Interviewer: What is the starting design, and how does it sit?

Designer: It is a nanobody against a Streptomyces HD domain-containing protein, lying across a mostly helical surface. Every structure and outcome here comes from prediction, with no affinity measured.

Interviewer: These are the sequences, numbered sequentially rather than by an antibody scheme.

Target: MDELTVDWAMHVAEAELHAALPRRWVHCMGVARRAAALGQISGENADLLVAAATLHDVGYAPRLATTGFHPLDGARFLRDEHGADERLVRLVANHVGSPLTGRPMEMFSYR

Nanobody: DVQLQASGGGSVQAGGSLRLSCVASQNLARIKLVGWYRQVPGSQRERVALIYRDFPIYAGSVEGRFTISRDNAKNSIYLQMNNLKPEDSAVYYCRASGSGAYWGQGTQVTVSS

Modelled complex:
């Protein structure tokens, strides 16, 4: 995962959320800011976490909300439409209860 | 293609301040994600600060001390660096993300004890 992955994640999240769900967009950018501040993680893992934080609620986007369960809807979008890295897909699929989004750091400890 | 020219590096004592500037050759307003990275010899280039539209994010080691900004009218990206520490010594590179990644040539920052 590199700088291009964060750039891609921010453009994708903006495309799906900024106009339709502006409060959700701001929330995702706030979670991305917190993920970026985690200084103990290597550059590749840090970029993965920032990308996952940016995209974690993308499944709320109106055109993506097929099942109504946004972690699944978001993860399927990333895998099926973007061919995203499986680690990113899993982080988005399993983010409910994450300390960056609502619970202690259990999401980012799964490997 | 976007060409980026970084400047403002130099030598300062710990606790000092520097302001880095990066001038883009094209209309920076078309580019949503810009930022600063740094590299010490023998290490990978690391993210220092990014700004996407009006949302800055910072590495934890610099949060509260560094401020990224942009001035689209001047095609410029800035990094205000306060309370500098020896650990901040590195070559600093500006970056702009459009259809691909564009990098400045780097500017050296050296912080002595």
């Amino acid at each position: 995962m590199d700088e291009l992955t964060v750039d891609w994640a921010m453009h994708v999240a903006e495309a799906e959320l900024h106009a339709a769900l502006p409060r959700r967009w701001v929330h995702c950018m706030g979670v991305a800011r917190r993920a970026a501040a985690l200084g103990q993680i290597s550059g590749e893992n840090a970029d993965l976490l920032v990308a996952a934080a940016t995209l974690h609620d993308v499944g709320y986007a109106p055109r993506l909300a097929t099942t109504g369960f946004h972690p699944l809807d978001g993860a399927r979008f990333l895998r099926d439409e973007h061919g995203a890295d499986e680690r990113l897909v899993r982080l988005v699929a399993n983010h409910v209860g994450s300390p960056l989004t609502g619970r202690p750091m259990e999401m980012f400890s799964y490997r | 293609d976007v060409q980026l020219q970084a400047s403002g590096g130099g030598s300062v004592q710990a606790g000092g301040s520097l302001r880095l500037s990066c001038v883009a050759s094209q209309n920076l307003a078309r580019i949503k994600l810009v930022g600063w990275y740094r590299q010490v010899p023998g290490s990978q280039r690391e993210r220092v600060a990014l700004i996407y539209r009006d949302f800055p994010i910072y590495a934890g080691s610099v949060e509260g001390r560094f401020t990224i900004s942009r001035d689209n009218a001047k095609n410029s990206i800035y990094l205000q660096m306060n309370n500098l520490k020896p650990e901040d010594s590195a070559v600093y590179y500006c970056r702009a993300s459009g259809s691909g990644a564009y990098w400045g040539q780097g500017t050296q920052v050296t912080v002595s004890s």

Designer: The binder's CDR2 covers target Met10, Trp25 and Met29, while CDR1 and CDR3 meet target Asp7. Framework residues Arg47 and Glu63 form salt bridges with target Asp47 and Arg33. Each variant is built from, and compared with, the incumbent, the best design so far.

Interviewer: Neither CDR3 residue Gly100 nor Ala101 does much, though the alanine grazes target Leu4. What consequence do G100P and A101Q have for predicted binding?

Designer: Essentially none, so the incumbent stays. Neither new residue makes steady contact, which probably explains the tolerance.

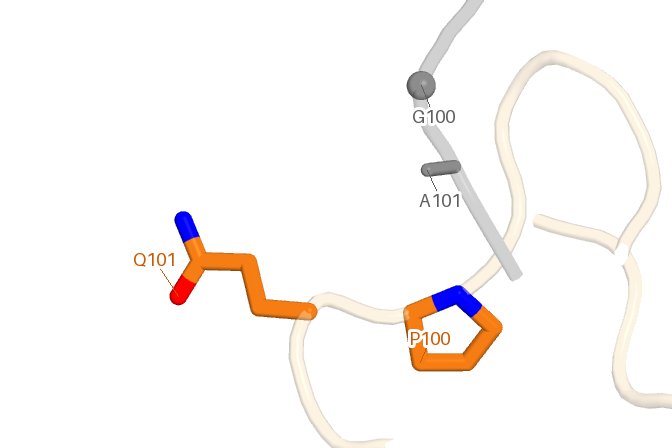
G100P and A101Q, with old side chains gray and new ones orange; target residues, blue elsewhere, are too distant to appear. In every panel, a dashed line is a polar contact in that particular model; the description keeps to bonds found in a majority of the models.

Interviewer: Binder Leu33 rests on target Asp7 and Met10, and Ile57 on target Arg33 and Ala36. What is your best estimate for L33Y with I57N?

Designer: Much weaker binding, by this estimate, with no reliable pose. Tyrosine may crowd its site, while asparagine gives up hydrophobic packing.

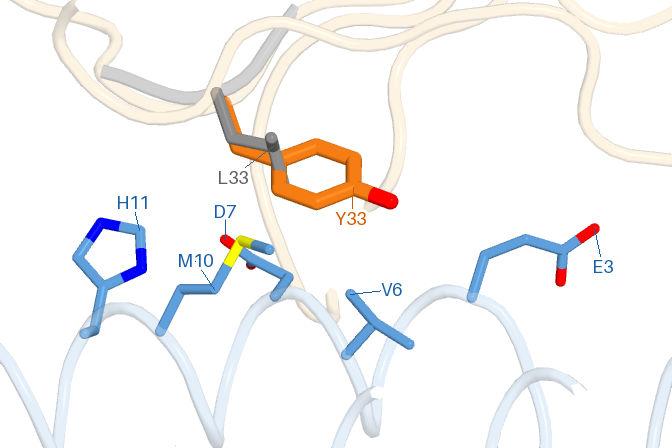
L33Y overlaid near target Asp7, Met10 and His11.

Interviewer: Binder Arg53 forms a salt bridge with target Glu14, and Asp54 has no steady partner. Would you expect R53D with D54I to loosen the hold?

Designer: No, the predicted hold tightens greatly, and this becomes the incumbent. Binder Tyr58 gains packing on target Arg33, but Ile54 makes no steady contact and Asp53 puts like charge beside Glu14. These contacts don't readily explain the gain.

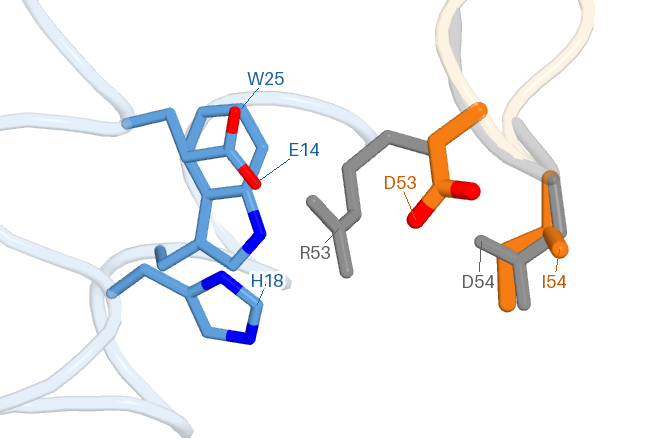
R53D and D54I near target Glu14, His18 and Trp25.

Interviewer: Binder Ile54 has no steady partner, while Ser97 hydrogen-bonds to target Asp7. Are I54D and S97H expected to increase affinity?

Designer: No, little change is expected, and neither is kept. His97 packs on target Glu3 and Asp7 without that hydrogen bond, and binder Phe55 shifts from target Trp25 and Val26 toward Arg33. Ile54 seems dispensable, unless the histidine compensates.

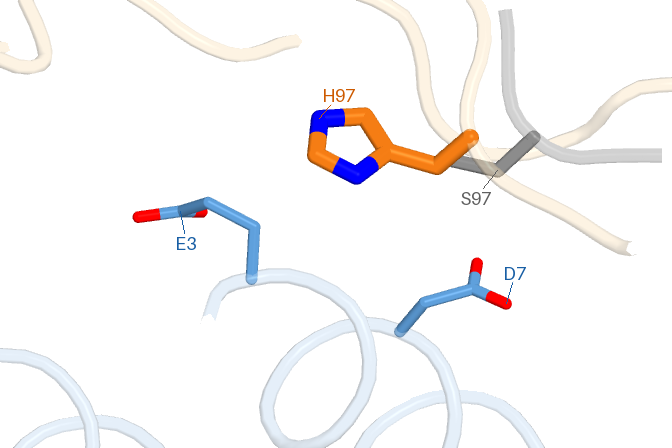
S97H beside target Glu3 and Asp7.

Interviewer: Binder Tyr58 lies against target Arg33, and Ala59 brushes target Ala36 and Ala37. Tell me what Y58R with A59L does to predicted affinity.

Designer: It lowers it sharply, leaving no dependable pose. The new arginine may repel Arg33, or leucine may not fit.

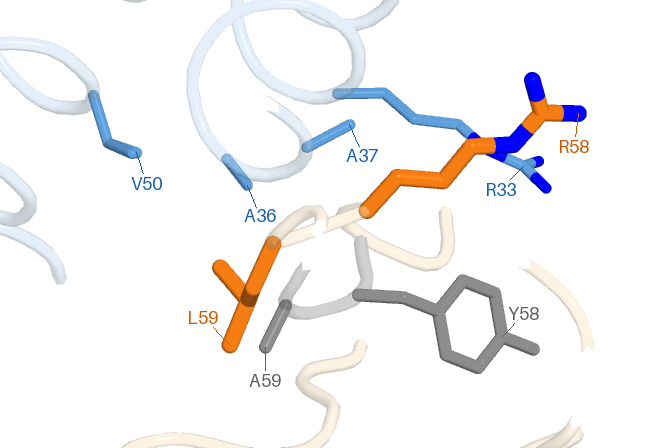
Y58R and A59L overlaid near target Arg33, Ala36 and Ala37.

Interviewer: Binder Tyr52 hydrogen-bonds to target Glu14 and contacts Met10, His11, Trp25 and Met29. Ile57 meets target Arg33 and Ala36. What follows from Y52K with I57R?

Designer: Predicted binding becomes far weaker, and the placement is uncertain. Both put positive charge against largely nonpolar surface, where shedding water is probably costly.

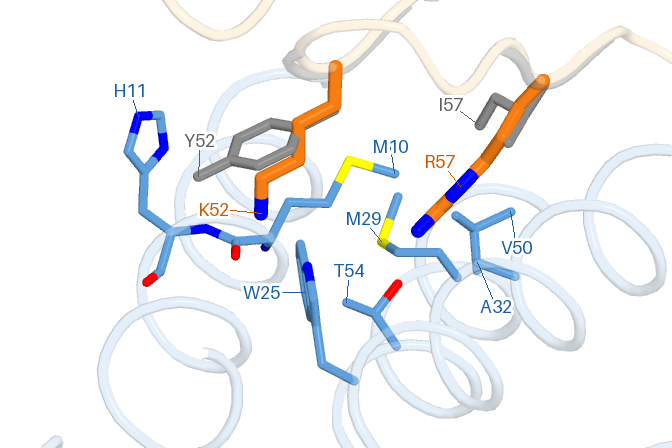
Y52K and I57R overlaid near target Met10, Trp25 and Met29.

Interviewer: Binder Leu50 just reaches target Val6, and Tyr58 leans on target Arg33. Would you estimate that L50K with Y58K strengthens, weakens or preserves binding?

Designer: It weakens it greatly, by this estimate, with no convincing pose. Lysine seems ill suited beside either valine or arginine, though the effects cannot be separated.

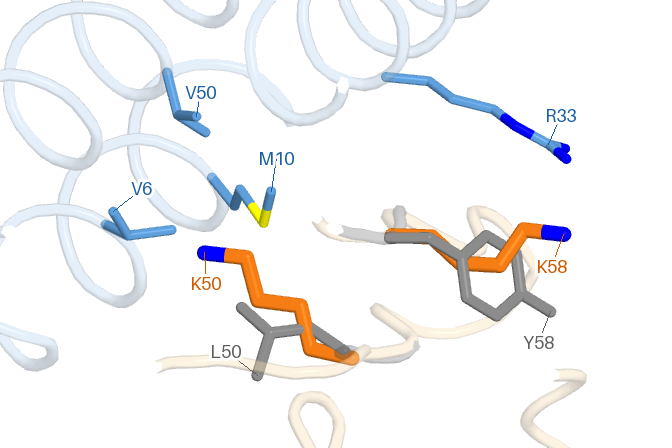
L50K and Y58K overlaid near target Val6 and Arg33.

Interviewer: Binder Ile31 has no steady contact, while Tyr52 spans target Met10, His11, Glu14, Trp25 and Met29. Would you expect I31L with Y52Q to loosen the hold?

Designer: No, the predicted hold tightens, and both join the incumbent. Gln52 keeps the Glu14 hydrogen bond and packs on Met10, Trp25 and Met29, while Leu31 remains uninvolved. Binder Leu33 picks up His11, and Asp53 no longer sits close to Glu14. A slimmer, neutral hydrogen-bond donor may let the loops settle better, although neither substitution is tested alone.

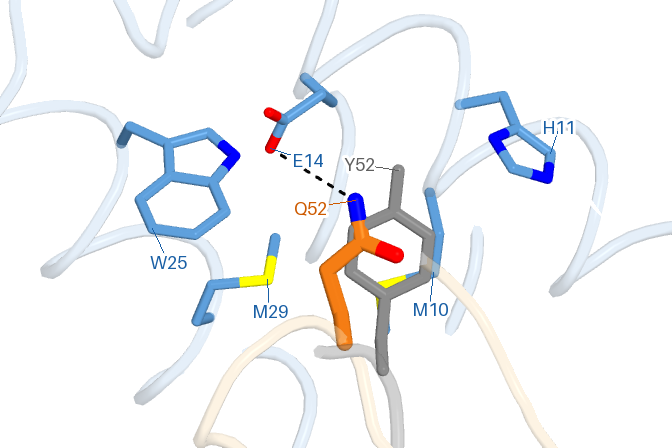
Y52Q among target Met10, His11, Glu14, Trp25 and Met29.

Interviewer: Binder Asp53 now skims target Trp25, while Arg95 packs on target Leu4 and forms a salt bridge with Asp7. Are D53E and R95A expected to increase affinity?

Designer: No, a large decrease is expected. The binder takes a different pose, with Glu53 grazing target Gly83 and Ala95 still on Leu4. Losing the salt bridge plausibly removes an anchor.

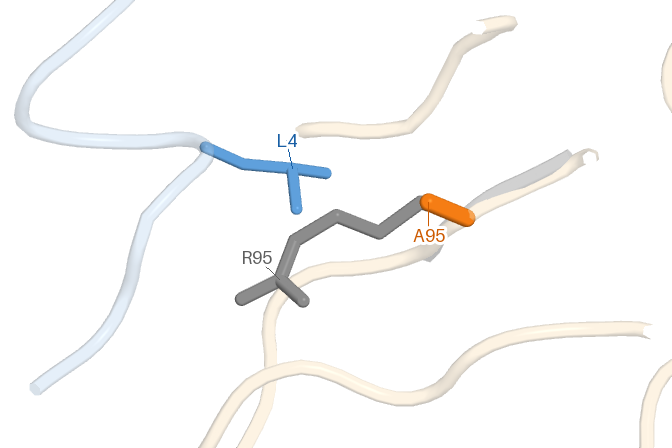
R95A beside target Leu4, with the old binder overlaid on the new pose.

Interviewer: Binder Phe55 covers target Trp25, Val26 and Met29, and Gly98 lightly touches target His11. Tell me what F55K with G98R does to predicted affinity.

Designer: It lowers it steeply, and no pose is trustworthy. Lysine probably cannot replace a ring on that hydrophobic patch, and arginine adds bulk where there was no side chain.

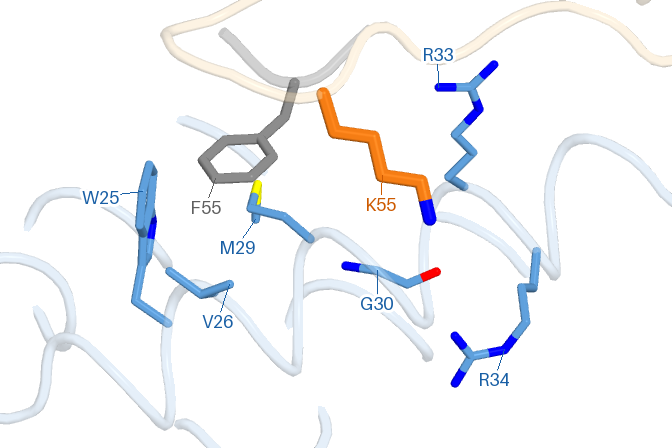
F55K overlaid near target Trp25, Val26 and Met29.

Interviewer: Binder Leu33 contacts target Asp7, Met10 and His11, with Phe55 on that hydrophobic patch. What consequence do L33Y and F55H have?

Designer: Predicted binding becomes much weaker, without a reliable pose. Histidine keeps a ring but is more polar, and tyrosine may be too large.

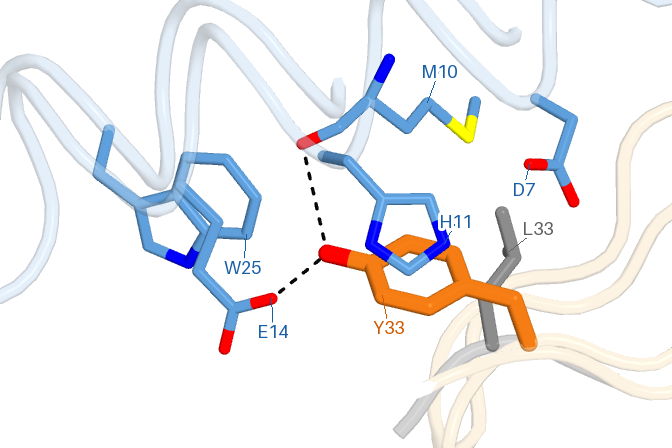
L33Y near target Asp7, Met10 and His11.

Interviewer: Binder Arg95 pairs with target Asp7, and Ser97 hydrogen-bonds to both Asp7 and His11. Your best estimate for R95V with S97D?

Designer: Far weaker, by this estimate, with no settled placement. Together they remove a positive partner for Asp7 and bring in a negative neighbor, which probably repels it.

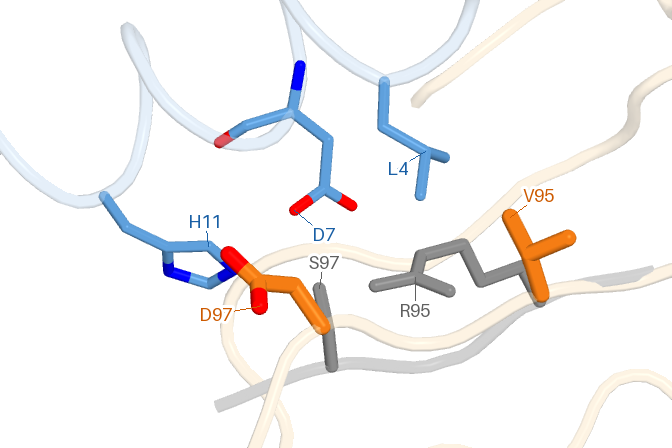
R95V and S97D overlaid near target Leu4, Asp7 and His11.

Interviewer: Take binder Leu33, by target Met10, and Phe55, by target Trp25. Would you expect L33Y with F55D to loosen the hold?

Designer: Yes, considerably, and the model finds no credible pose. Aspartate likely suits that greasy patch poorly. Every variant carrying Tyr33 so far loses heavily, but always alongside another substitution.

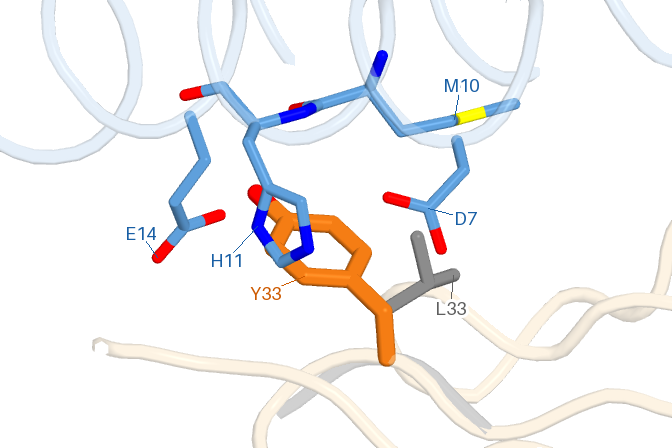
L33Y overlaid near target Asp7, Met10, His11 and Glu14.

Interviewer: Binder Asp53 grazes target Trp25, and Ser97 bonds to target Asp7 and His11. Are D53L and S97Y expected to increase affinity?

Designer: No, a large decrease is expected, with the pose unresolved. Histidine was tolerated at 97 in an earlier incumbent, but tyrosine may be too long, or Asp53 may matter for loop shape.

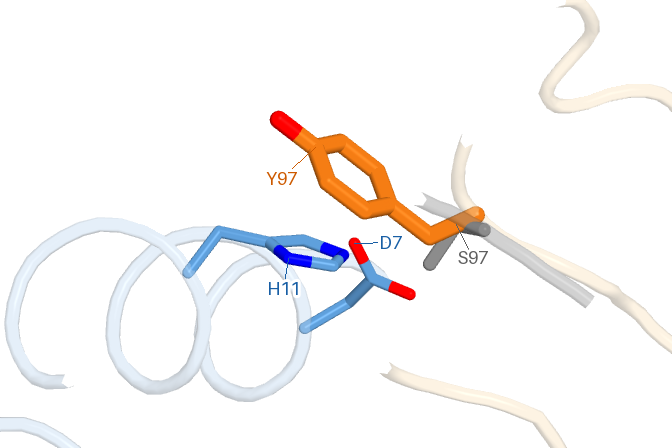
S97Y overlaid near target Asp7 and His11.

Interviewer: Binder Phe55 sits on target Trp25, Val26 and Met29, and Ile57 now on target Met10, Ala32 and Arg33. Tell me what F55L with I57V does to predicted affinity.

Designer: It lowers it greatly, leaving no firm pose. Both stay hydrophobic but shrink, suggesting that filling the space matters too.

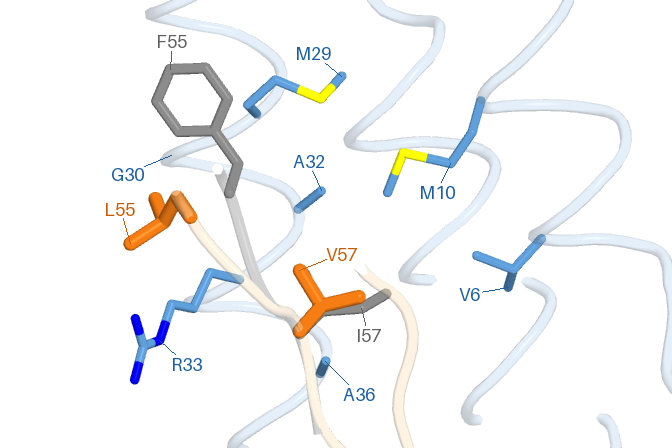
F55L and I57V overlaid near target Met10, Met29, Ala32 and Arg33.

Interviewer: Binder Leu33 lies on target Asp7, Met10 and His11, and Phe55 on its usual patch. What follows from L33S with F55L?

Designer: Predicted binding again becomes far weaker, with no dependable placement. Smaller side chains probably leave both sites underpacked.

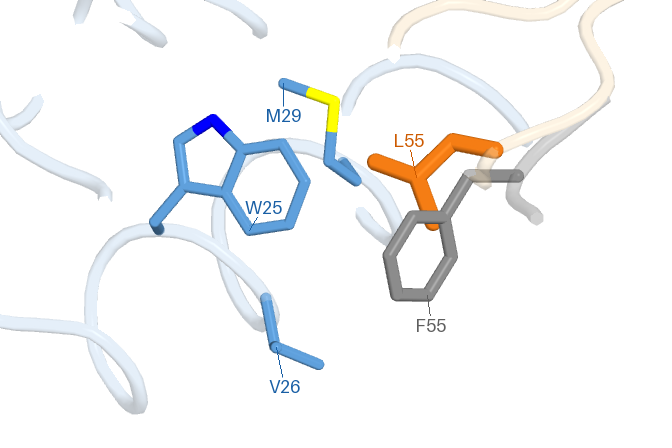
F55L overlaid near target Trp25, Val26 and Met29.

Interviewer: Binder Pro56 brushes target Arg33, while Ile57 packs on target Met10, Ala32 and Arg33. What is your estimate for P56R with I57L?

Designer: Binding is roughly preserved, by this estimate, so the incumbent stays. Arg56 only brushes Arg33, and Leu57 keeps isoleucine's contacts while adding target Ala36. Binder Gln52 loses its Glu14 hydrogen bond and its packing on Trp25 and Met29, perhaps offsetting any benefit.

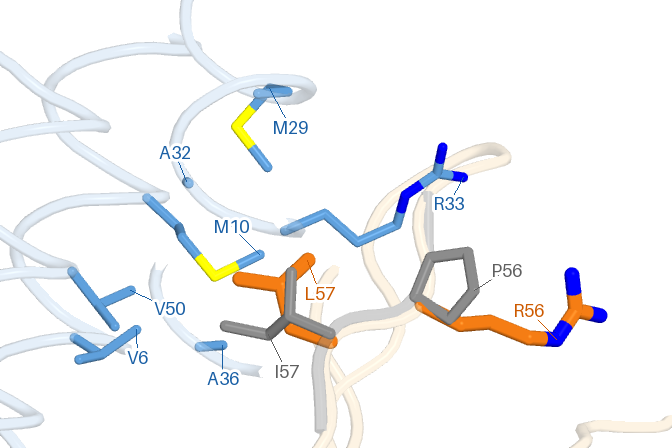
P56R and I57L near target Met10, Ala32, Arg33 and Ala36.

Interviewer: Which design comes out best overall?

Designer: The one carrying I31L, Y52Q, R53D and D54I. It is predicted to bind far better than the start, with a confidently modelled interface.

Its sequence is: DVQLQASGGGSVQAGGSLRLSCVASQNLARLKLVGWYRQVPGSQRERVALIQDIFPIYAGSVEGRFTISRDNAKNSIYLQMNNLKPEDSAVYYCRASGSGAYWGQGTQVTVSS

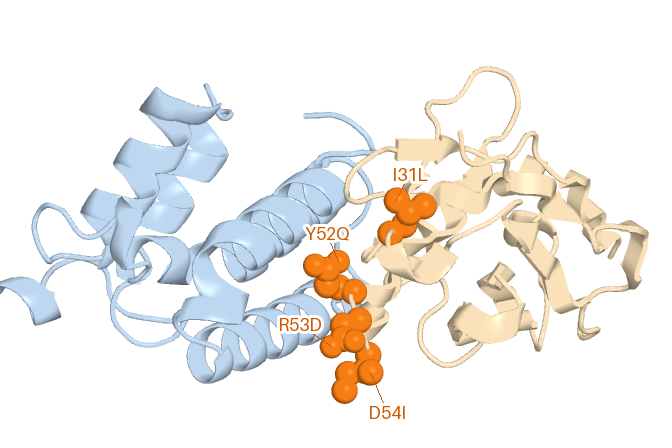
The final complex, with the target pale blue, the binder pale orange and substituted side chains as orange spheres.

Interviewer: So what does this target want from a binder?

Designer: The predictions favor a well-filled hydrophobic center: binder Phe55 on target Trp25, Val26 and Met29, with Leu33 and either isoleucine or leucine at 57 against target Met10. They favor a neutral hydrogen-bond donor, Gln52, facing target Glu14, and Asp53 beside it, for reasons that remain unclear. Target Asp7 is well served by binder Arg95 and Ser97, while framework Arg47 and Glu63 retain their salt bridges to target Asp47 and Arg33.

They disfavor charged or smaller side chains at binder positions 55 and 57, tyrosine or serine at 33, positive charge at 58, and removing Arg95. Because substitutions came in pairs, each single-position preference remains an inference.